Notes on redesigning a small helical binder against methylmalonyl-CoA mutase large subunit

The target is the bacterial methylmalonyl-CoA mutase large subunit, possibly just one domain of it.

Target sequence: MGPLFQTPEEAAKQAVENDVHVVGVSSLAAGHKTLVPQIVNELKKLGREDIMVIVGGVIPAQDYDALYKAGAVAIFGPGTSVSAASIKLMELLLQKFE

Starting binder, 81 residues: EIFIIFDDGDLKKFLEREFSKEEAIKTVKRIGRKLRKNFFDEDEEEVEEEFERNADRFYNLFLRVVERFSKRIRKDFKKLQ

The predicted pose of the binder on its target:
């Protein structure tokens, strides 16, 4: 189990301090729509928009456009297998290190 | 909830010239367990079987990630040799 953070500001600071490449936001009914813009904005304030944010969980299809516009690079809905998500994650890392 | 999926530490241990396929697959599986725990509710045994079924694919992708990461970080060091 990875670290959990109380606030987007704390998460962004830790991501920068520890040379994080990928941060995840898990969805509950309300969380993803608020947390994703907040974590992306906090990373931008720290000059680290290059840190990738991905979103997963039970995400209504109508939220996808807003999440991508907020800065999510991938969205893993309930139909996505863990293996498919892991492959996509590695593909994103290949692009990041290009 | 917000969690760290992947950081430099996940890759730096593989910058040595010899690393095992088993350790690479362990790393991919650990990341997959984070994804399962936080994003999905797949049965742990089913996830394990999927990873074993695709082990070579995961290893080859992860190896490419390590190679690109190594080039980005260590190219100046190799020029000194």
């Amino acid at each position: 189990m990875g670290p959990l953070f109380q606030t987007p500001e704390e998460a962004a600071k830790q991501a920068v301090e520890n040379d994080v490449h990928v941060v995840g936001v898990s969805s509950l009914a309300a969380g993803h729509k608020t947390l994703v813009p907040q974590i992306v904005n906090e990373l931008k304030k720290l000059g680290r928009e290059d840190i990738m944010v991905i979103v997963g969980g039970v995400i209504p299809a109508q939220d996808y456009d807003a999440l991508y516009k907020a800065g999510a690079v991938a969205i893993f809905g309930p139909g996505t297998s863990v293996s498919a998500a892991s492959i996509k994650l590695m593909e994103l890392l290949l692009q990041k290190f290009e | 909830e917000i969690f760290i999926i992947f950081d430099d530490g996940d890759l730096k241990k593989f910058l040595e010239r010899e690393f095992s396929k088993e350790e690479a697959i362990k790393t991919v599986k650990r990341i997959g367990r984070k994804l399962r725990k936080n994003f999905f509710d797949e049965d742990e045994e089913e996830v394990e079987e999927e990873f074993e079924r695709n082990a070579d694919r995961f290893y080859n992708l992860f190896l490419r990630v390590v190679e690109r990461f190594s080039k980005r970080i260590r190219k100046d060091f190799k020029k000194l040799q």

Everything below, the structures as well as the verdicts on binding, came out of a computer and not from a lab bench.

The first candidate carried two mutations in the binder, D7->L on its edge strand and L35->E on its second helix. Predicted binding was much reduced, so the starting design remained the incumbent. D7 had rested against the target's V20, and L7 made only slight contact with H21. L35 had sat against the target's A85, and E35 held no lasting contact at all. A likely contributor is the charge placed at 35, where the neighbor is a small apolar residue, but the two mutations were not separated.

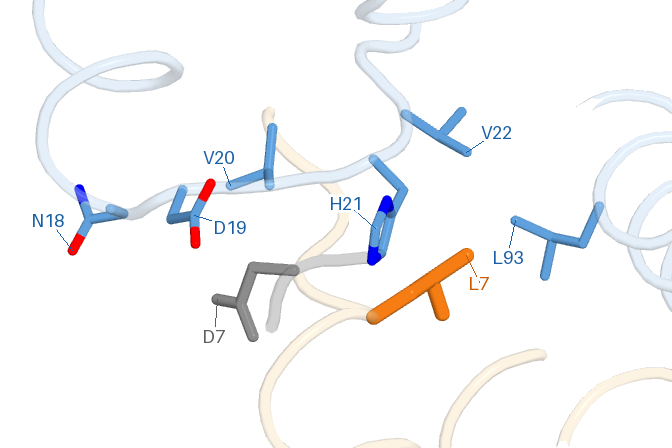
Close-up of D7->L, with the old side chain in gray, the new one in orange and the target's N18, D19, V20, H21, V22 and L93 in blue. The close-ups each come from a single predicted structure, whose polar contacts are dashed; the text counts only contacts that most of the models share.

Next came E1->S, D8->E, L11->R and F39->L together. This candidate was predicted to bind far worse, and the incumbent stayed. On the second helix, F39 had filled a pocket formed by the target's G24, V25, S26, I54, V55, G56 and F76; L39 reached only S26 and G56. At the start of the first helix, D8 had hydrogen bonded to H21 and, backbone to backbone, to D19. E8 kept neither bond. R11 gained a salt bridge with the target's D19 but gave up F97. The smaller, non-aromatic side chain at 39 probably left much of that pocket unfilled, though four mutations share the result.

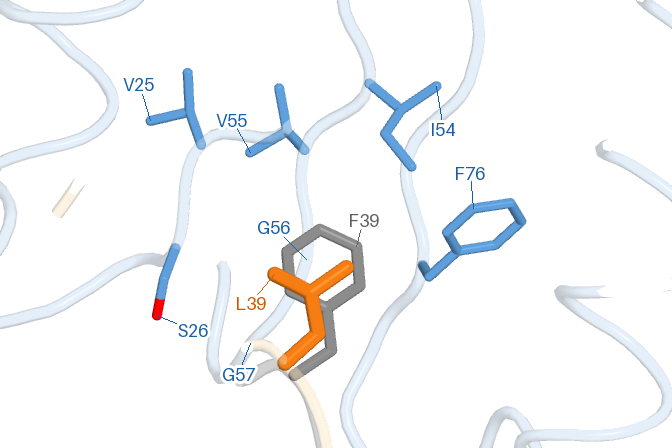
Close-up of F39->L, with the target's V25, S26, I54, V55, G56, G57 and F76.

Another candidate paired F6->V on the edge strand with F69->R on the third helix. It came out ahead in the prediction and became the incumbent. V6 kept the backbone hydrogen bonds to the target's H21 and V22 and still touched V22, while its side chain exchanged H21 and L93 for L89. R69 stayed against F97, as F69 had. Nearby, the binder's R72 now hydrogen bonded to the backbone of E98. One reading is that the smaller valine fits the strand position with less crowding, but the contacts do not show which mutation mattered.

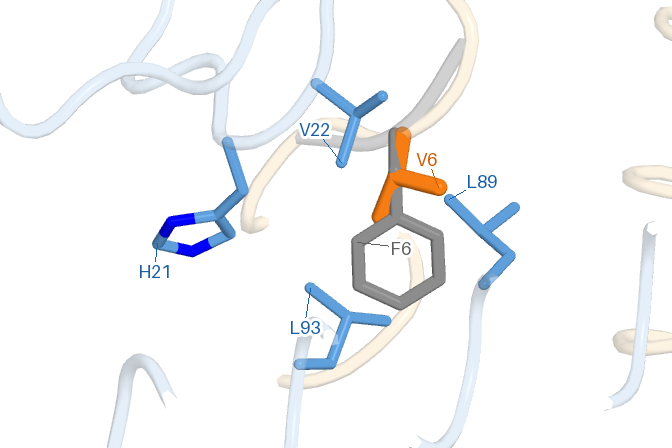
Close-up of F6->V, with the target's H21, V22, L89 and L93.

F3->L on the strand and R68->K on the third helix were tried on that new incumbent. Computed binding went down, and neither was kept. L3 retained its backbone hydrogen bond with the target's G24 but no longer touched L4. R68 had hydrogen bonded to the backbone of L94 while lying against L94, F97 and E98; K68 kept only F97. The shorter reach of lysine's contacts here may explain part of the drop, with F3->L as a possible partner in it.

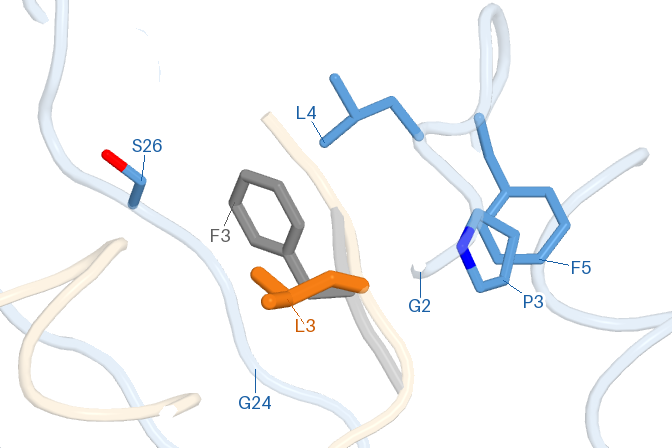
Close-up of F3->L, with the target's G2, P3, L4, F5, G24 and S26.

E1->G, I4->N, G32->A and L61->R were then combined. The set was far behind the incumbent in the prediction and was dropped. G1 kept the backbone hydrogen bond to the target's S26, and A32 behaved much like G32, with only slight contact to V82 and S86. N4 held on to V20 but lost P3 and F5. On the third helix, L61 had sat against I87 and M90; R61 left both for a salt bridge with E91. Putting a charge where two apolar residues had been covered is a plausible cost, though it can't be isolated from the rest.

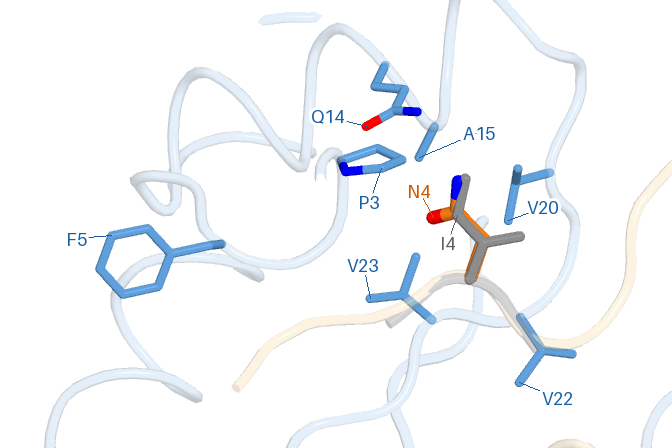
Close-up of I4->N, with the target's P3, F5, Q14, A15, V20, V22 and V23.

The following candidate had E42->R, in the loop before the third helix, and L61->F. It heavily underperformed in silico, leaving the incumbent in place. E42 had touched the target's S81 and V82 and hydrogen bonded to the backbone of V82. R42 made only faint contact with T80 and V82, and the bond was gone. F61, by contrast, kept I87 and M90 and added E91 and L94. The opposite charge at 42 could account for the lost hydrogen bond, and the extra contacts at 61 clearly did not rescue the prediction.

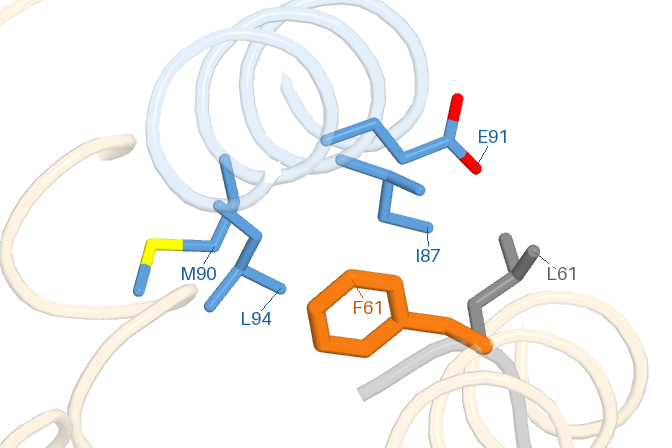
Close-up of L61->F, with the old binder laid onto the new pose and the target's I87, M90, E91 and L94.

I2->Q on the strand, F40->L in the loop and R68->V on the third helix formed the next set. Predicted binding was essentially unchanged, so the incumbent was retained. Q2 swapped a backbone hydrogen bond with the target's F5 for one from its side chain to the backbone of Q6, and it stayed against A11 and L35 while losing P8. L40 kept V82 but not F76, T80 or A85. V68 touched the same L94, F97 and E98 as the arginine, without its hydrogen bond. On contacts alone a loss would have seemed likely, and they don't explain why none appeared.

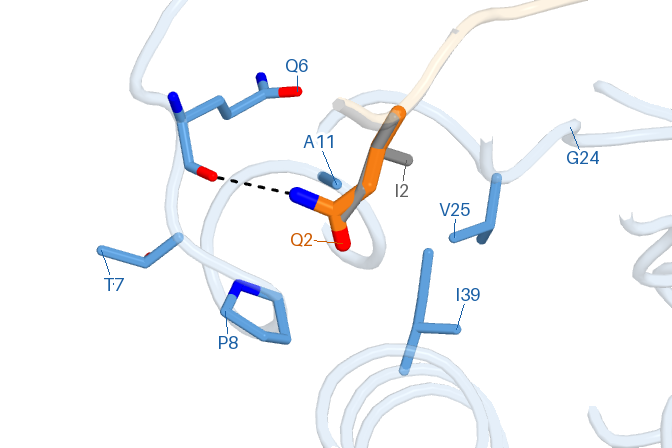
Close-up of I2->Q, with the target's Q6, T7, P8, A11, G24, V25 and I39.

L11->M, K37->I, E50->P and L61->I came as a group of four. Computed binding went down by a wide margin, and the group was discarded. M11 kept the target's F97 and added H21, and I37 lost a contact with M1. E50, near the start of the third helix, had touched S83 and hydrogen bonded to it; P50 did neither. I61 kept M90, lost I87 and picked up L94. Proline's side chain has nothing to offer polar S83 as a hydrogen bond partner, which is one likely part of the loss.

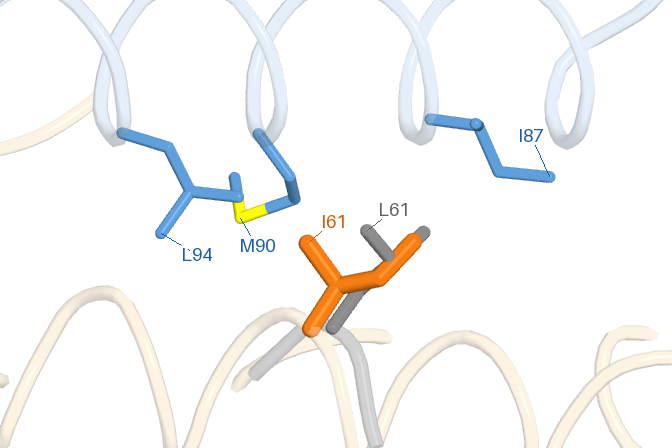
Close-up of L61->I, with the target's I87, M90 and L94.

E1->G appeared again, this time with L35->M and F39->W, both on the second helix. The trio outperformed the incumbent in silico and replaced it. G1 once more kept its backbone hydrogen bond to the target's S26. M35 stayed on A85 and extended to S86 and L89. W39 touched everything F39 had, from G24 through F76, and added a hydrogen bond to the backbone of V25. An aromatic side chain that is larger and can also hydrogen bond seems well matched to this pocket, although M35 may have contributed too.

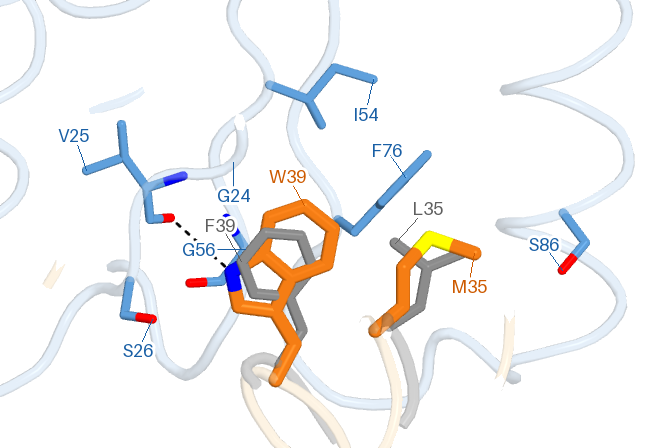
Close-up of F39->W and L35->M, with the target's G24, V25, S26, I54, G56, F76 and S86.

Two reversals, V6->F and W39->F, were joined by V47->A on the third helix. This candidate was predicted to bind worse, and the incumbent held. F39 touched the same pocket residues as W39 but lacked the hydrogen bond to the backbone of the target's V25. F6 regained H21 and gave up L89. V47 had sat against V82, and the smaller A47 did not reach it. The missing bond at 39 fits the drop, but so does the lost contact at 47.

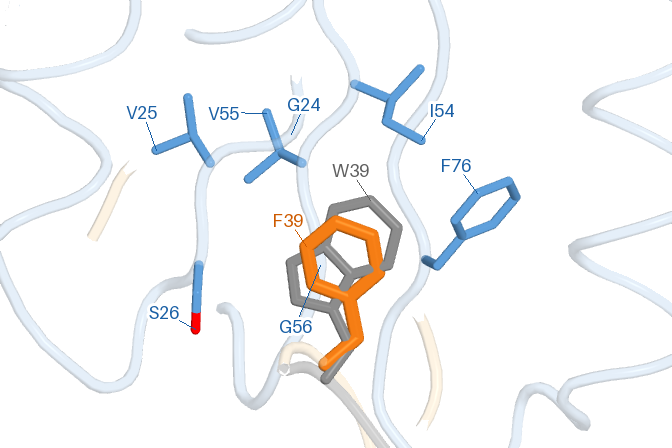
Close-up of W39->F, with the target's G24, V25, S26, I54, V55, G56 and F76.

I4->A, F40->Y and L61->F followed. Predicted binding was sharply reduced, and none of the three was adopted. A4 kept the target's V20 but not F5. Y40 held T80 and V82 and lost F76 and A85, while the neighboring E42 lost its contacts with S81 and V82. F61 again spread over I87, M90, E91 and L94. The polar hydroxyl that tyrosine adds may suit the ground near F76 and A85 poorly, but the other two mutations could also be at work.

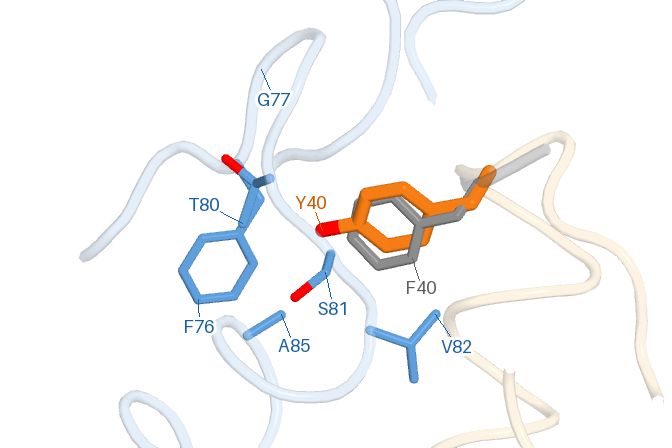
Close-up of F40->Y, with the target's F76, G77, T80, S81, V82 and A85.

Three strand mutations, I4->N, I5->L and D7->R, were combined with R57->L on the third helix. The result was predicted to bind better and became the incumbent. N4 kept the target's V20 and lost F5. L5 kept its backbone hydrogen bond with V22, along with side-chain contact to V22 and L89, but let go of V23 and G24. R7 moved from V20 to N18. L57 stayed on I87, where an apolar side chain is a more natural partner than a charged one. That may have helped, yet the strand lost contacts overall, so the contacts don't fully account for the gain.

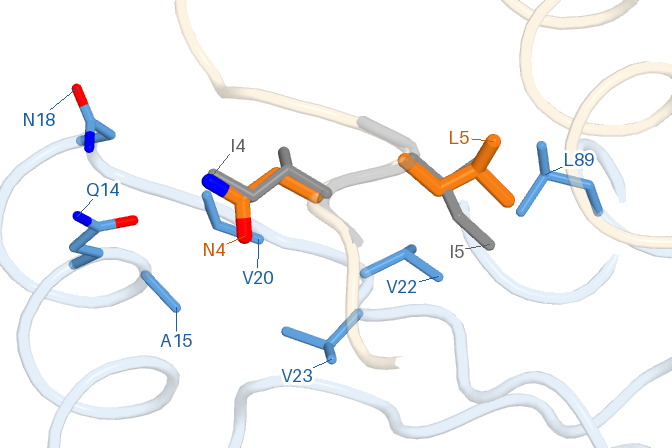
Close-up of I5->L and I4->N, with the target's Q14, A15, N18, V20, V22, V23 and L89.

On this incumbent, G1->E, K13->P, F58->L and V65->I were tested together. Predicted binding stayed about the same, and the set was not carried forward. E1 kept the backbone hydrogen bond to the target's S26, and position 13 touched nothing before or after. L58 stayed on S86 and I87 but lost S83. I65 covered the same M90, L93, L94 and F97 as V65. Swapping one apolar side chain for another at 58 and 65 probably preserved most of what those positions do.

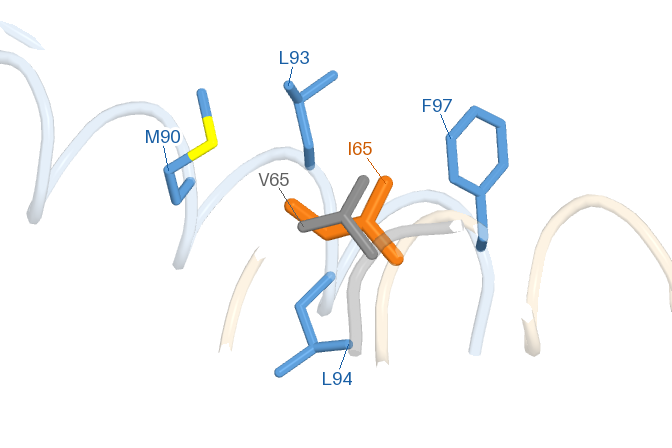
Close-up of V65->I, with the target's M90, L93, L94 and F97.

D8->V, L11->F and F58->D made up the next candidate. It fell far behind in the prediction, and the incumbent stayed. The model could not settle on a reliable placement, so no new contacts can be read. What was at stake is clear: D8's hydrogen bonds to the target's D19 and H21, L11's contact with F97, and F58's with S83, S86 and I87. A charge at 58, beside apolar I87, is a plausible part of the problem.

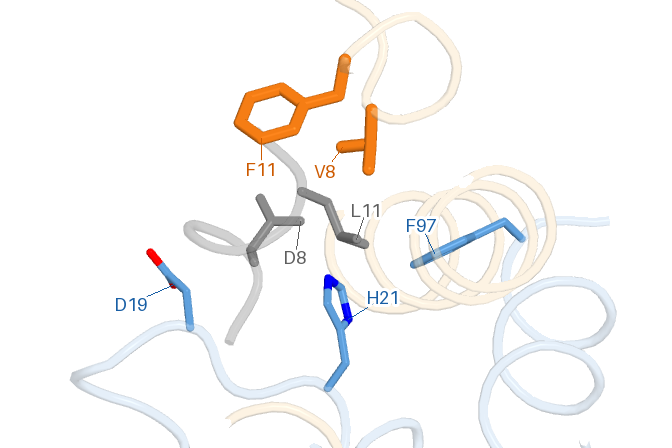
Close-up of D8->V and L11->F, with the variant laid onto the earlier design's pose and the target's D19, H21 and F97.

F40->N, E42->L and R68->W were put together after that. Computed binding dropped steeply, and the incumbent was untouched. Again the predicted complex was too uncertain to compare contacts. In the incumbent, F40 covered the target's F76, T80, V82 and A85, E42 hydrogen bonded to the backbone of V82, and R68 bonded to the backbone of L94 and formed a salt bridge with E98. Leucine's side chain cannot make the hydrogen bond that E42 made, which may be one cause among three.

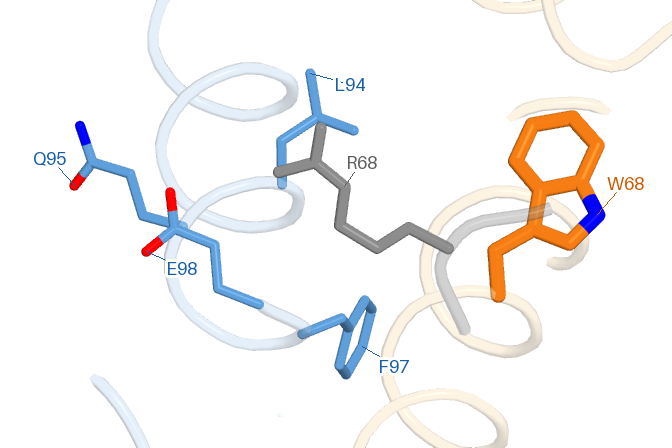
Close-up of R68->W, with the variant laid onto the earlier design's pose and the target's L94, Q95, F97 and E98.

M35->W, E50->Y, F58->I and R69->F formed another set of four. It was predicted to bind much worse and was rejected. W35 kept the target's A85 but lost S86 and spread over I54, V55, G56 and F76, ground that W39 already occupied. Y50 touched S83 and I87 without the hydrogen bond to S83, I58 had no lasting contact, and F69 stayed on F97. The bulk of a second tryptophan near the same pocket may have caused crowding, though the losses at 50 and 58 are equally open as causes.

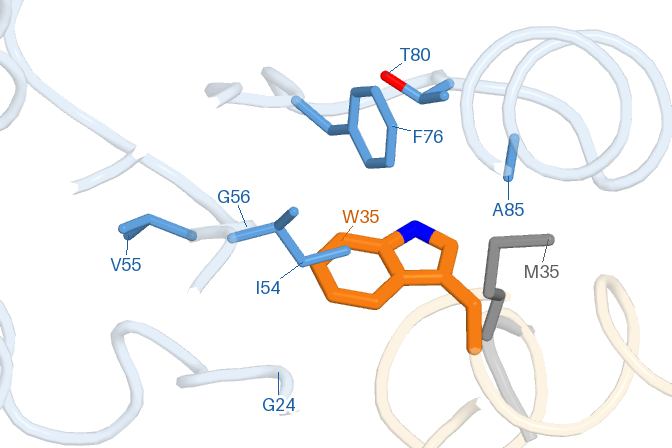
Close-up of M35->W, with the target's G24, I54, V55, G56, F76, T80 and A85.

I2->E, D8->E and E50->K were the mutations in the next candidate. It badly underperformed the incumbent in silico and went no further. No dependable pose emerged, so only the old contacts can be described. I2 had nestled among the target's P8, A11, L35 and I39, D8 had bonded to D19 and H21, and E50 to S83. A negative charge in the apolar surroundings of position 2 is a likely liability, whereas the uncharged Q2 had been tolerated in its own set.

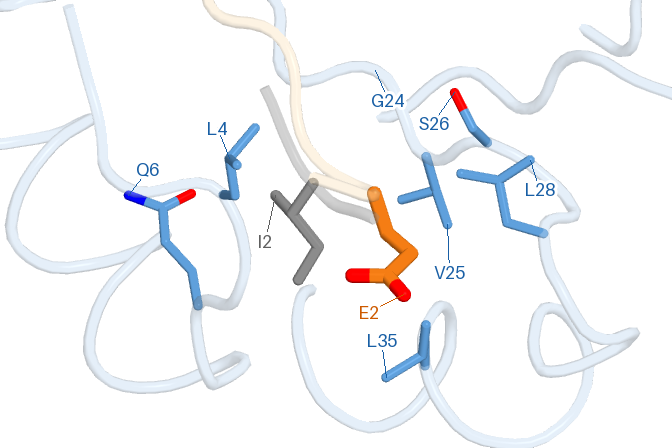
Close-up of I2->E, with the target's L4, Q6, G24, V25, S26, L28 and L35.

S20->T, in a loop away from the target, was paired with R72->Q on the third helix. Predicted binding held steady, and the incumbent was kept. T20 touched nothing, as S20 had. Q72 stayed on the target's F97 but lost the hydrogen bond to the backbone of E98, and the binder's R68 no longer touched E98. That suggests the bond from R72 adds little to the prediction.

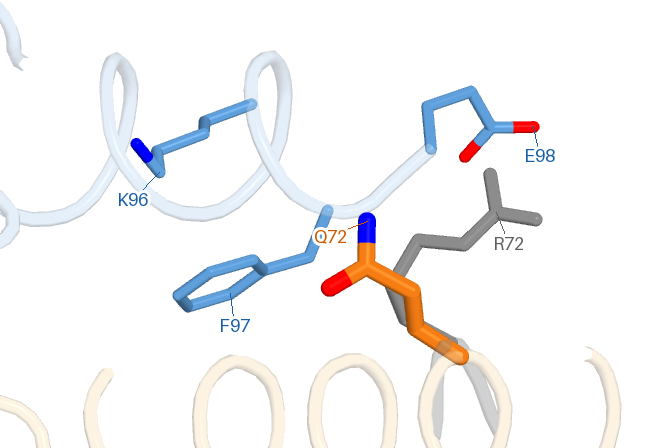
Close-up of R72->Q, with the target's K96, F97 and E98.

E50->Q and K79->R were tried as a pair. The computed result barely moved, and the incumbent was not replaced. Q50 kept both the contact with the target's S83 and the hydrogen bond to it, and position 79 touched nothing in either version. Glutamine is uncharged but still polar, so hydrogen bonding seems to matter more at 50 than negative charge does.

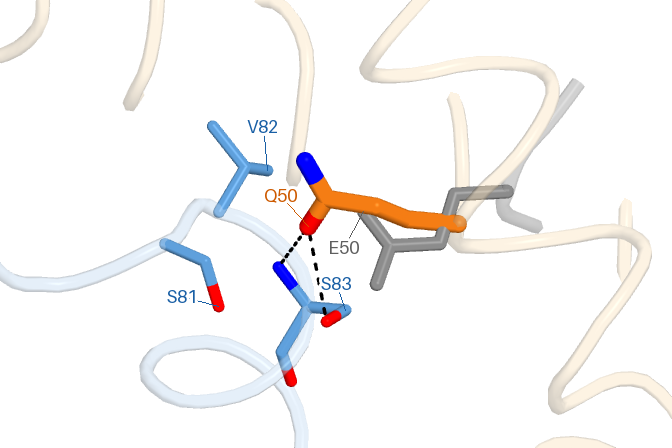
Close-up of E50->Q, with the target's S81, V82 and S83.

The best design overall was therefore the one that introduced N4, L5, R7 and L57, on top of V6 and R69 and then G1, M35 and W39. It is predicted to bind far better than the starting design.

Final binder: GIFNLVRDGDLKKFLEREFSKEEAIKTVKRIGRKMRKNWFDEDEEEVEEEFERNADLFYNLFLRVVERRSKRIRKDFKKLQ

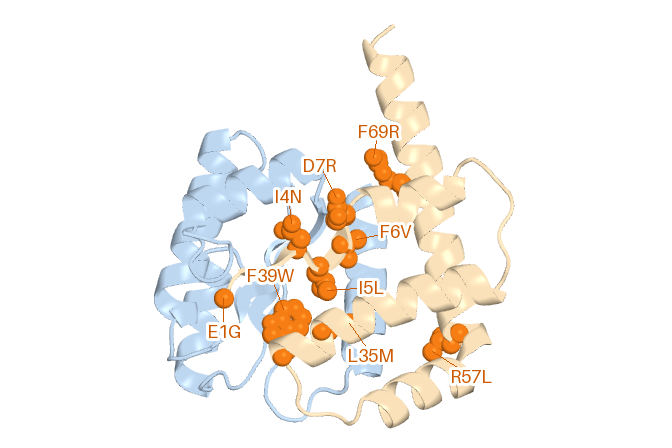
The whole final complex, with the target in pale blue, the binder in pale orange and the side chains that differ from the start shown as orange spheres.

As for what this target wants, the predictions favor a binder strand that pairs with the target's edge from D19 to S26 through its backbone. The side chains at 1, 4, 5, 6 and 7 can vary while that pairing largely holds. Position 2 faces apolar residues and should stay uncharged; isoleucine is the safe choice. D8 is worth keeping, since both glutamate and valine appeared only in candidates that fell far behind.

On the second helix, position 39 is the clearest anchor. It wants a large aromatic side chain, and tryptophan, with its hydrogen bond to the backbone of V25, looks best. Position 35 suits a mid-sized apolar residue such as methionine; glutamate and tryptophan both came with large losses. In the loop, phenylalanine at 40 is favored, leucine was tolerated, and polar replacements fared badly. E42 should keep its hydrogen bond to the backbone of V82.

On the third helix, position 50 needs a side chain that can hydrogen bond to S83, either glutamate or glutamine. Positions 57, 58, 61 and 65 face the apolar stretch from I87 to F97 and call for apolar side chains, with phenylalanine or leucine at 58 and valine or isoleucine at 65. Leucine at 61 is best left alone, as every replacement sat in a candidate that lost heavily. R68 is a sensible default near L94 and E98, though valine was tolerated there, and R72 can give way to glutamine.

Most of these mutations were tested in groups, so the advice on any single position is a lean, not a proof. The main things to avoid are charges facing the apolar patches, a shrunken side chain at 39, and the loss of the hydrogen bonds at 8, 42 and 50.